Designing a minibinder for dephospho-CoA kinase

A phenylalanine on one target helix, surrounded by side chains of a 63-residue minibinder, marks this site on dephospho-CoA kinase from Flavobacteriales. All structures and binding outcomes here are computer predictions, not measurements.

Target: MKIIGLTGGIGSGKSTVLELFKFLGVKTYSADESAKKLVNTDPYLINLIKSSFGDNIYDKGILNSRKLSKIVFEDTEKLKLLNSIIHPAVAKDFKLFLNSNNEDYIVKEAAIIFETKSENSYDKIIFIQAPLEIRIERVMNRDNISREEVMKRINNQLDENLIIDKCDYVIRNENIEDLEDKVLSIHLDLKA

Starting binder: MSEELKNLLRAFSPKSVEKIMEEIGKDKEKRRELAEEFFEIFGDDKFFLFLKISDYYLKKKEQ

The predicted pose of the binder on its target:
């Protein structure tokens, strides 16, 4: 089973591509969504968090992430402790996800790969690219913010020119029909 | 919290988080302000991604 990373900058259309893979029957994983679920559903993880940060970090069985963030933003040792609890739990959950699937490949959504030098965690990497003007318009409309604000966000992301050569597939998201064809082509290549 | 720091937080990337963490250092009041501003902007949405980015930054700093 191959582990395929899916990444792209803001406004690149990552969620659209992910949905196209899902439509083809591909199983997908998101570590961030898994973390949100596990902290509220895994009794072992819940007990570890309570014993480390206090029972009052949970309100009616739901983690109060606002309270927890205040503790860990103020105290680097508490931040390290929380990461040491959360990351192994997510890693275990991902291993169970892999073991429960009998697929040629899966797609792991990854907000950050090259920034954290984690490219070796994947068998292949798909990078989603969109023309700069299309990205700007999408983010302006989605978040109801100015062009200048969008440009500040883009300029604080990793330069695409530095990472494209490290990716196995590049999807240029300009229109939906070409996107569907490219996703299908990648799907067939990964199954071969 | 300065407008520059707020803009870096809204950019929300490993590059921008690194700049924020270096700028505020261990200043308790600035860290409290960061936590408050984070939840004004993002609510719960990016908390676990922040944990992942911060872990990478802190481990890099220890080397």
């Amino acid at each position: 089973m191959k582990i395929i990373g899916l990444t792209g900058g803001i406004g690149s259309g990552k969620s659209t591509v992910l949905e196209l893979f899902k439509f083809l029957g591909v199983k997908t994983y998101s570590a961030d969504e898994s973390a949100k679920k596990l902290v509220n559903t895994d009794p072992y993880l819940i007990n570890l968090i309570k014993s480390s940060f206090g029972d009052n970090i949970y309100d009616k069985g739901i983690l109060n992430s606002r309270k927890l963030s205040k503790i860990v933003f103020e105290d680097t040792e508490k931040l390290k402790l929380l990461n040491s609890i959360i990351h192994p739990a997510v890693a275990k959950d991902f291993k169970l996800f892999l073991n429960s699937n009998n697929e040629d490949y899966i797609v792991k959504e990854a907000a950050i790969i090259f920034e954290t030098k984690s490219e070796n965690s994947y068998d292949k990497i798909i990078f989603i690219q969109a023309p700069l003007e299309i990205r700007i318009e999408r983010v302006m409309n989605r978040d109801n913010i100015s062009r200048e604000e969008v440009m500040k966000r883009i300029n604080n992301q990793l330069d695409e020119n530095l990472i494209i050569d490290k990716c196995d597939y590049v999807i240029r998201n300009e229109n939906i029909e070409d996107l569907e064809d490219k996703v299908l082509s990648i799907h067939l290549d990964l199954k071969a | 919290m300065s407008e520059e720091l707020k803009n870096l937080l809204r950019a929300f990337s490993p590059k921008s988080v690194e700049k924020i963490m270096e700028e505020i250092g261990k200043d308790k009041e600035k860290r409290r302000e960061l936590a408050e501003e984070f939840f004004e902007i993002f609510g719960d949405d990016k908390f676990f991604l922040f944990l992942k980015i911060s872990d990478y930054y802190l481990k890099k700093k220890e080397q």

Each round makes substitutions in the incumbent, the best binder so far.

1. Problem: Binder N7 grazes target E149 and K152, while binder K26 has no steady contact. Gain, loss or no change from N7D/K26D? Solution: A predicted gain, and both are kept. D7 forms a salt bridge with target K152, and D26 brushes target T76. The new charge pair may help, though neither substitution is tested alone.

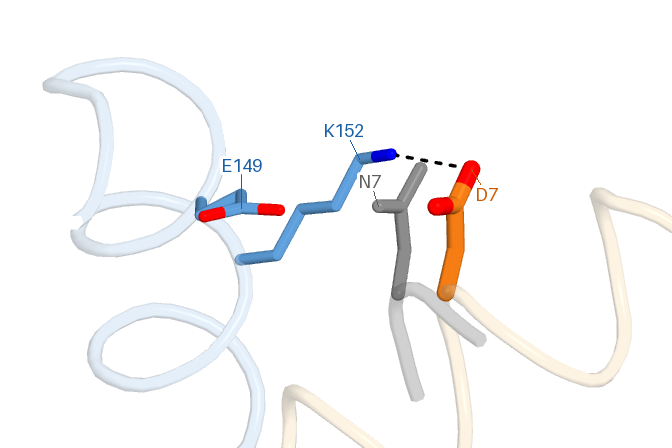
N7D near target E149 and K152, with the old side chain gray, the new one orange and target residues blue. These views use one predicted model apiece and draw its polar contacts as dashes; the description keeps to bonds found in a majority of the models.

2. Problem: Binder D7 pairs with target K152, and binder A11 rests on target N156. Does D7I/A11S leave binding better or worse? Solution: Neither; predicted binding is about equal, so the incumbent stays. I7 touches target K152 without a salt bridge, and S11 meets target R153 and N156. Either the bridge is dispensable or the new packing compensates.

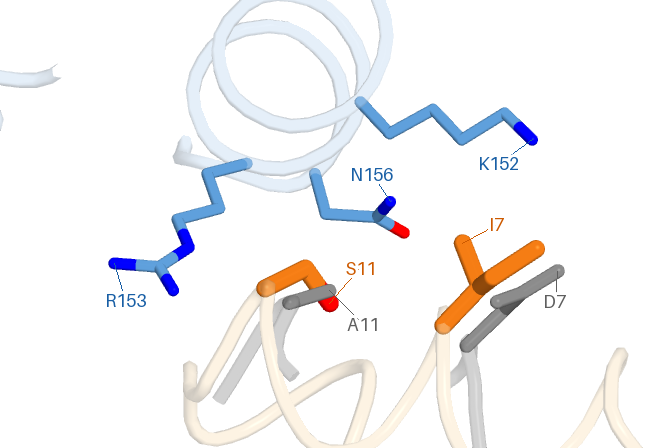
D7I/A11S with target K152, R153 and N156.

3. Problem: Binder P14 lies against target I112 and E115, and binder K52 skims target N83, H87 and I112. Does the P14A/K52G variant hold on more tightly? Solution: Seemingly not; its modelled grip loosens. Both smaller residues lose target I112. Uncovering that hydrophobic side chain may be costly, and glycine may destabilise the binder's fourth helix.

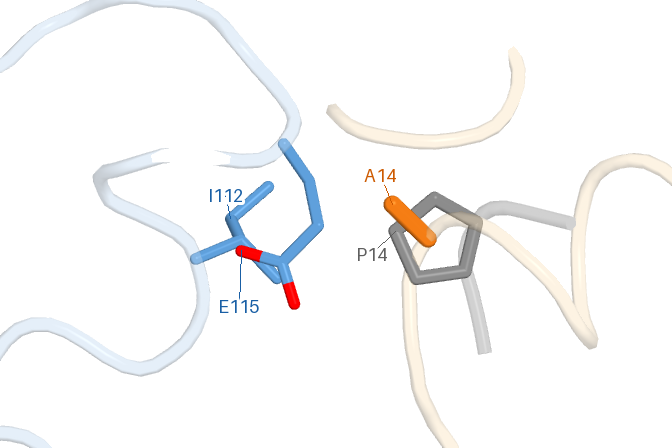
P14A with target I112 and E115.

4. Problem: Binder R10 bridges to target E149 and makes a backbone hydrogen bond with R153. Binder S13 bonds to target N156's backbone, and binder D55 contacts target N83 and H87. How does R10K/S13D/D55E affect binding? Solution: Unfavourably: predicted binding suffers. E55 adds a hydrogen bond to target H87, but K10 only grazes target R153 and D13 shifts to target Q157. The lost bonds plausibly outweigh the new one.

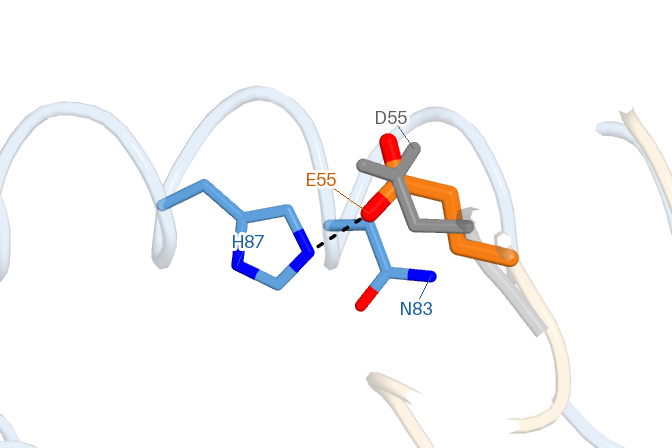
D55E with target N83 and H87.

5. Problem: Binder F38 and F39 lean on target F73 and R66 respectively, while binder K52 makes only glancing contacts. Gain, loss or no change from F38N/F39D/K52W? Solution: A large predicted loss. N38 has no steady partner, although D39 bridges to target K70 and W52 reaches target A31, D32, H87 and V90. Removing two aromatic rings may undermine both the interface and the binder's core.

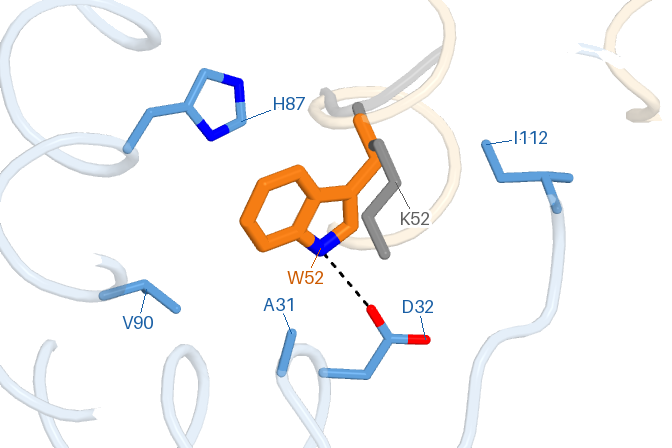
K52W with target A31, D32, H87, V90 and I112.

6. Problem: Binder E23 has no steady contact, binder I53 touches target I112, and binder Y56 touches target T116. Is binding better or worse with E23A/I53M/Y56L? Solution: Better, by prediction, and all three join the incumbent. A23 stays off the target, M53 keeps target I112, and L56 covers target E115 as well as T116. Aliphatic side chains may fit this patch well, but the credit cannot be divided.

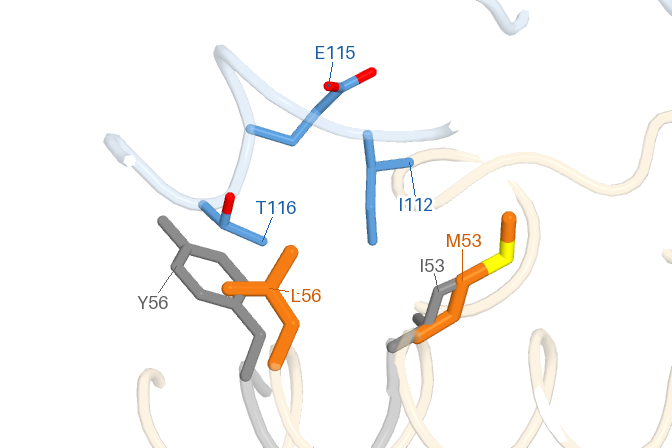
I53M/Y56L with target I112, E115 and T116.

7. Problem: Binder R32 pairs with target E74, while binder L51 sits on target L82 and makes a backbone hydrogen bond with N83. Does R32Y/L51I tighten the hold? Solution: Seemingly not; the computed hold weakens. Y32 moves to target K70, and I51 touches target L79, L82 and N83 without the hydrogen bond. Binder R31 also loses target E74 and T76, so a disrupted polar network is a likely cause.

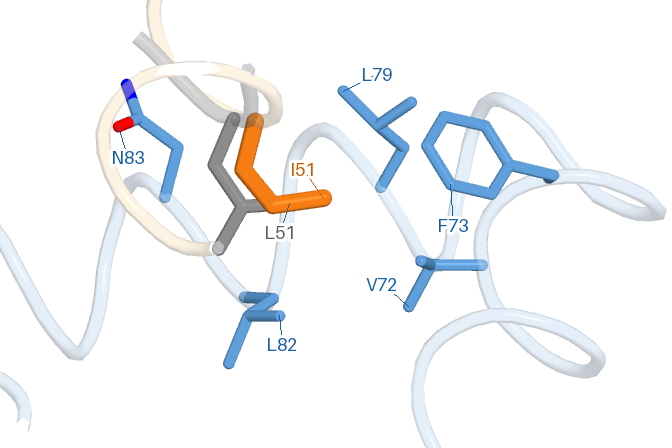
L51I with target V72, F73, L79, L82 and N83.

8. Problem: Binder A11 nestles against target R153 and N156, and binder P14 against target I112 and E115. What is the effect of A11D/P14K? Solution: Strongly unfavourable for predicted binding. D11 finds no steady partner, K14 loses target I112, and binder S13's bond to target N156 disappears. These close-fitting positions may have little room for charged side chains.

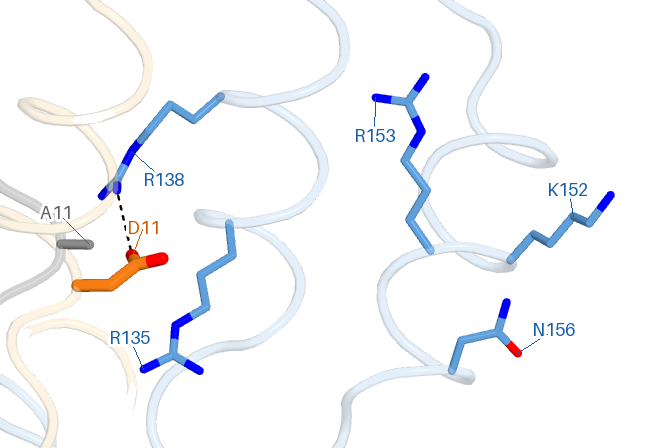
A11D with target R135, R138, K152, R153 and N156.

9. Problem: Binder R10 has a backbone hydrogen bond with target R153, binder K15 engages target N155 and N156, and binder L56 covers target E115 and T116. Gain, loss or no change from R10K/K15R/L56Y? Solution: A predicted loss. K10 adds a salt bridge to target E149 and Y56 bonds to target E115's backbone, but R15 merely brushes target N156. That lost anchor, or the return to tyrosine, may be responsible.

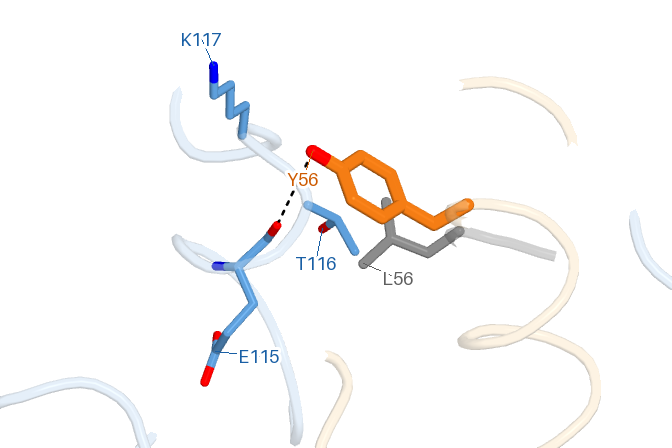
L56Y with target E115, T116 and K117.

10. Problem: Binder L8 skims target N156, and binder R10 retains its bond with target R153. Does L8I/R10K leave binding better or worse? Solution: Neither; it looks about equal in the model, and the incumbent stands. I8 has no steady contact and K10 only grazes target R153. This tolerance suggests that R10K alone does not explain rounds 4 and 9.

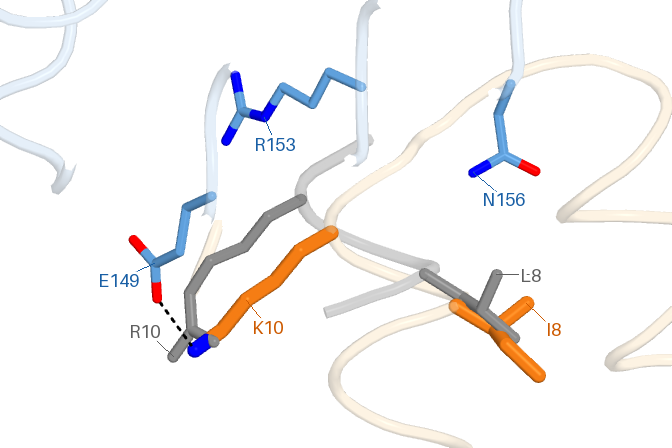
L8I/R10K with target E149, R153 and N156.

11. Problem: Binder E36 bridges to target R66 and K70, binder E40 brushes target R66, and binder L51 rests on target L82. Does E36D/E40L/L51N grip more tightly? Solution: Seemingly not; the predicted grip is far looser. D36 keeps only target K70, and L40 has no steady contact. N51 retains the backbone bond with target N83 but loses L82, probably because a polar amide suits that hydrophobic surface poorly.

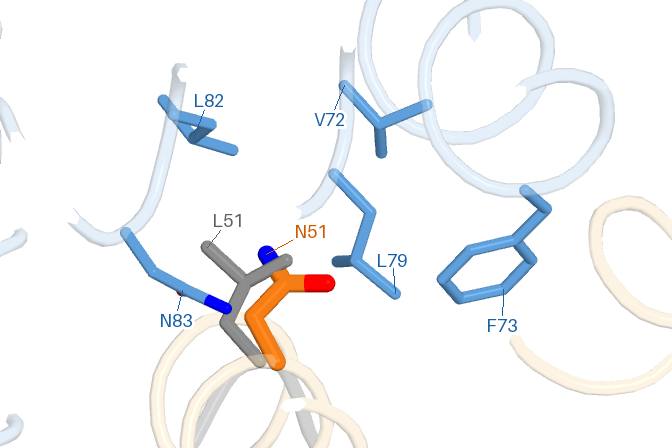
L51N with target V72, F73, L79, L82 and N83.

12. Problem: Binder L8 lightly touches target N156, and binder E36 pairs with target R66 and K70. How does L8F/E36D affect binding? Solution: Unfavourably, according to the prediction. F8 still grazes target N156, and D36 keeps both salt bridges. Binder S16 loses target N156, but the contacts offer no clear explanation.

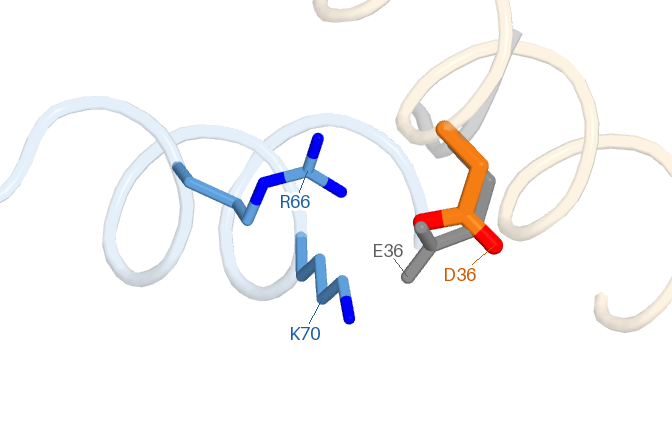
E36D with target R66 and K70.

13. Problem: Binder A11 meets target R153 and N156, and binder S16 also meets N156. Binder F47 sits among target S65, L68, S69, V72, F73 and L82. Gain, loss or no change from A11M/S16D/F47L? Solution: A large predicted loss. The model cannot place the binder reliably, so no new contacts can be read. Crowding near target N156 and a smaller side chain at binder position 47 are both possible causes.

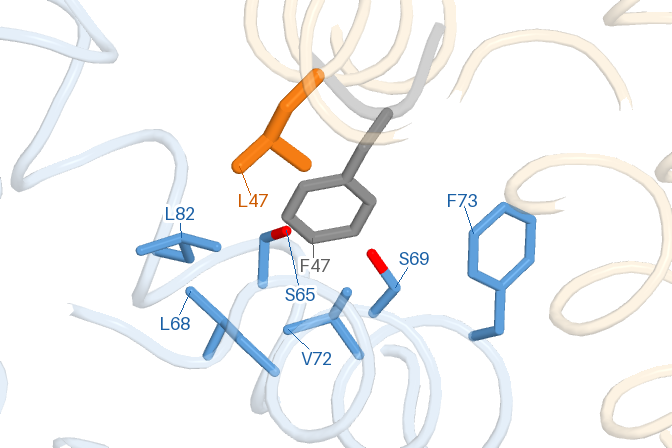
F47L with target S65, L68, S69, V72, F73 and L82.

14. Problem: Binder F47 occupies that same pocket, and binder D55 lies against target N83. Is binding better or worse with F47L/D55G? Solution: Far worse, as computed. L47 only skims target L63, S65 and S69, while G55 grazes target N83. Leucine probably cannot fill the pocket, which would also fit round 13, though glycine may weaken the helix too.

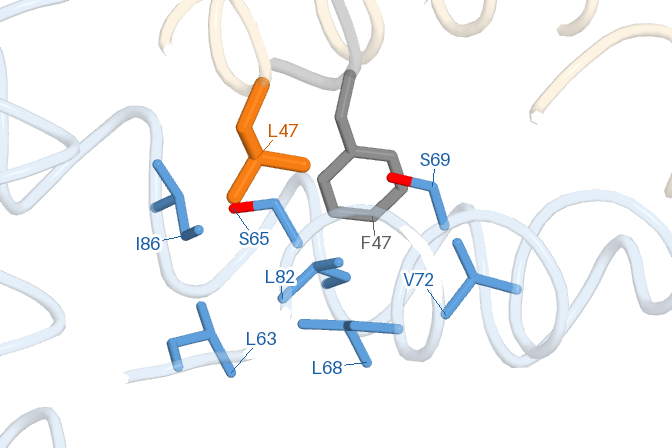
F47L with target L63, S65, L68, S69, V72, L82 and I86.

15. Problem: Binder L58 contacts target T76, L79 and K80, and binder E62 pairs with target K80. Does the L58Y/E62D variant hold on more tightly? Solution: Seemingly yes; predicted binding improves, and both are kept. Y58 hydrogen-bonds to target T76 and lies against K80, whose salt bridge D62 preserves. Binder D26 and S54 gain hydrogen bonds to target T76 and N83 respectively. Tyrosine may suit this partly polar edge by offering both a ring and a hydroxyl.

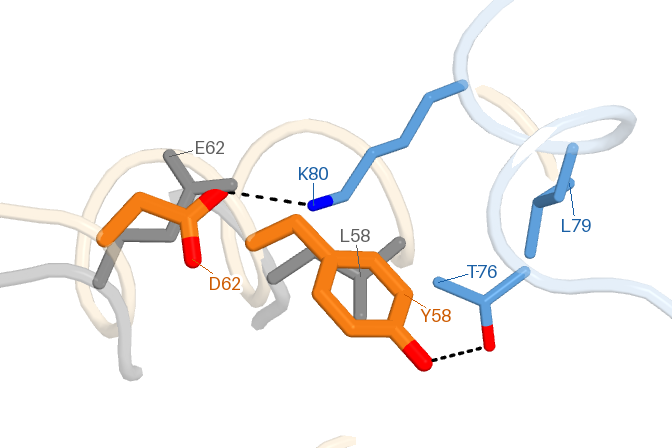
L58Y/E62D with target T76, L79 and K80.

The best design overall carries N7D/E23A/K26D/I53M/Y56L/L58Y/E62D and is predicted to bind far better than the start, with a confidently modelled interface.

Final binder: MSEELKDLLRAFSPKSVEKIMEAIGDDKEKRRELAEEFFEIFGDDKFFLFLKMSDLYYKKKDQ

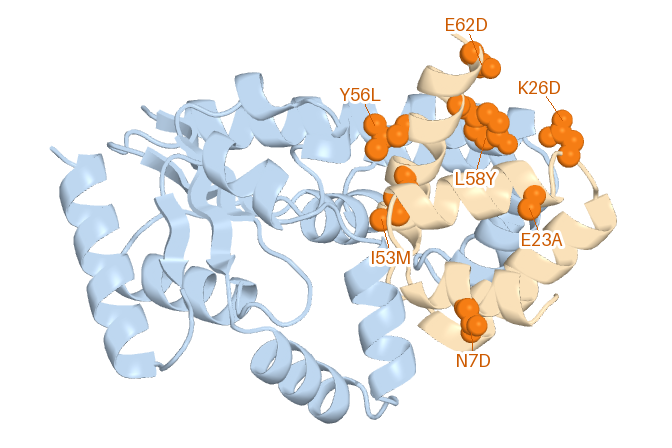
The final complex, with the target pale blue, the binder pale orange and side chains that differ from the start as orange spheres.

What does this target want? The predictions favor a hydrophobic centre: binder L34, A35, F38 and F50 around target F73, binder F47 in the pocket beside it, and binder L51 on target L82. They favor a small residue at binder position 11 near target N156, proline at 14 against target I112, and aliphatic residues at 53 and 56. Around the rim they favor polar partners: binder R31 and R32 for target E74, D26 and Y58 for target T76, and acids at 7 and 62 for target K152 and K80, although position 7 also tolerates isoleucine alongside A11S.

Because substitutions come in groups, the cautions are inferences. The predictions argue against shrinking binder F47, making binder positions 38, 39 or 51 polar, placing charges at 11 and 14, and putting glycine in the fourth helix.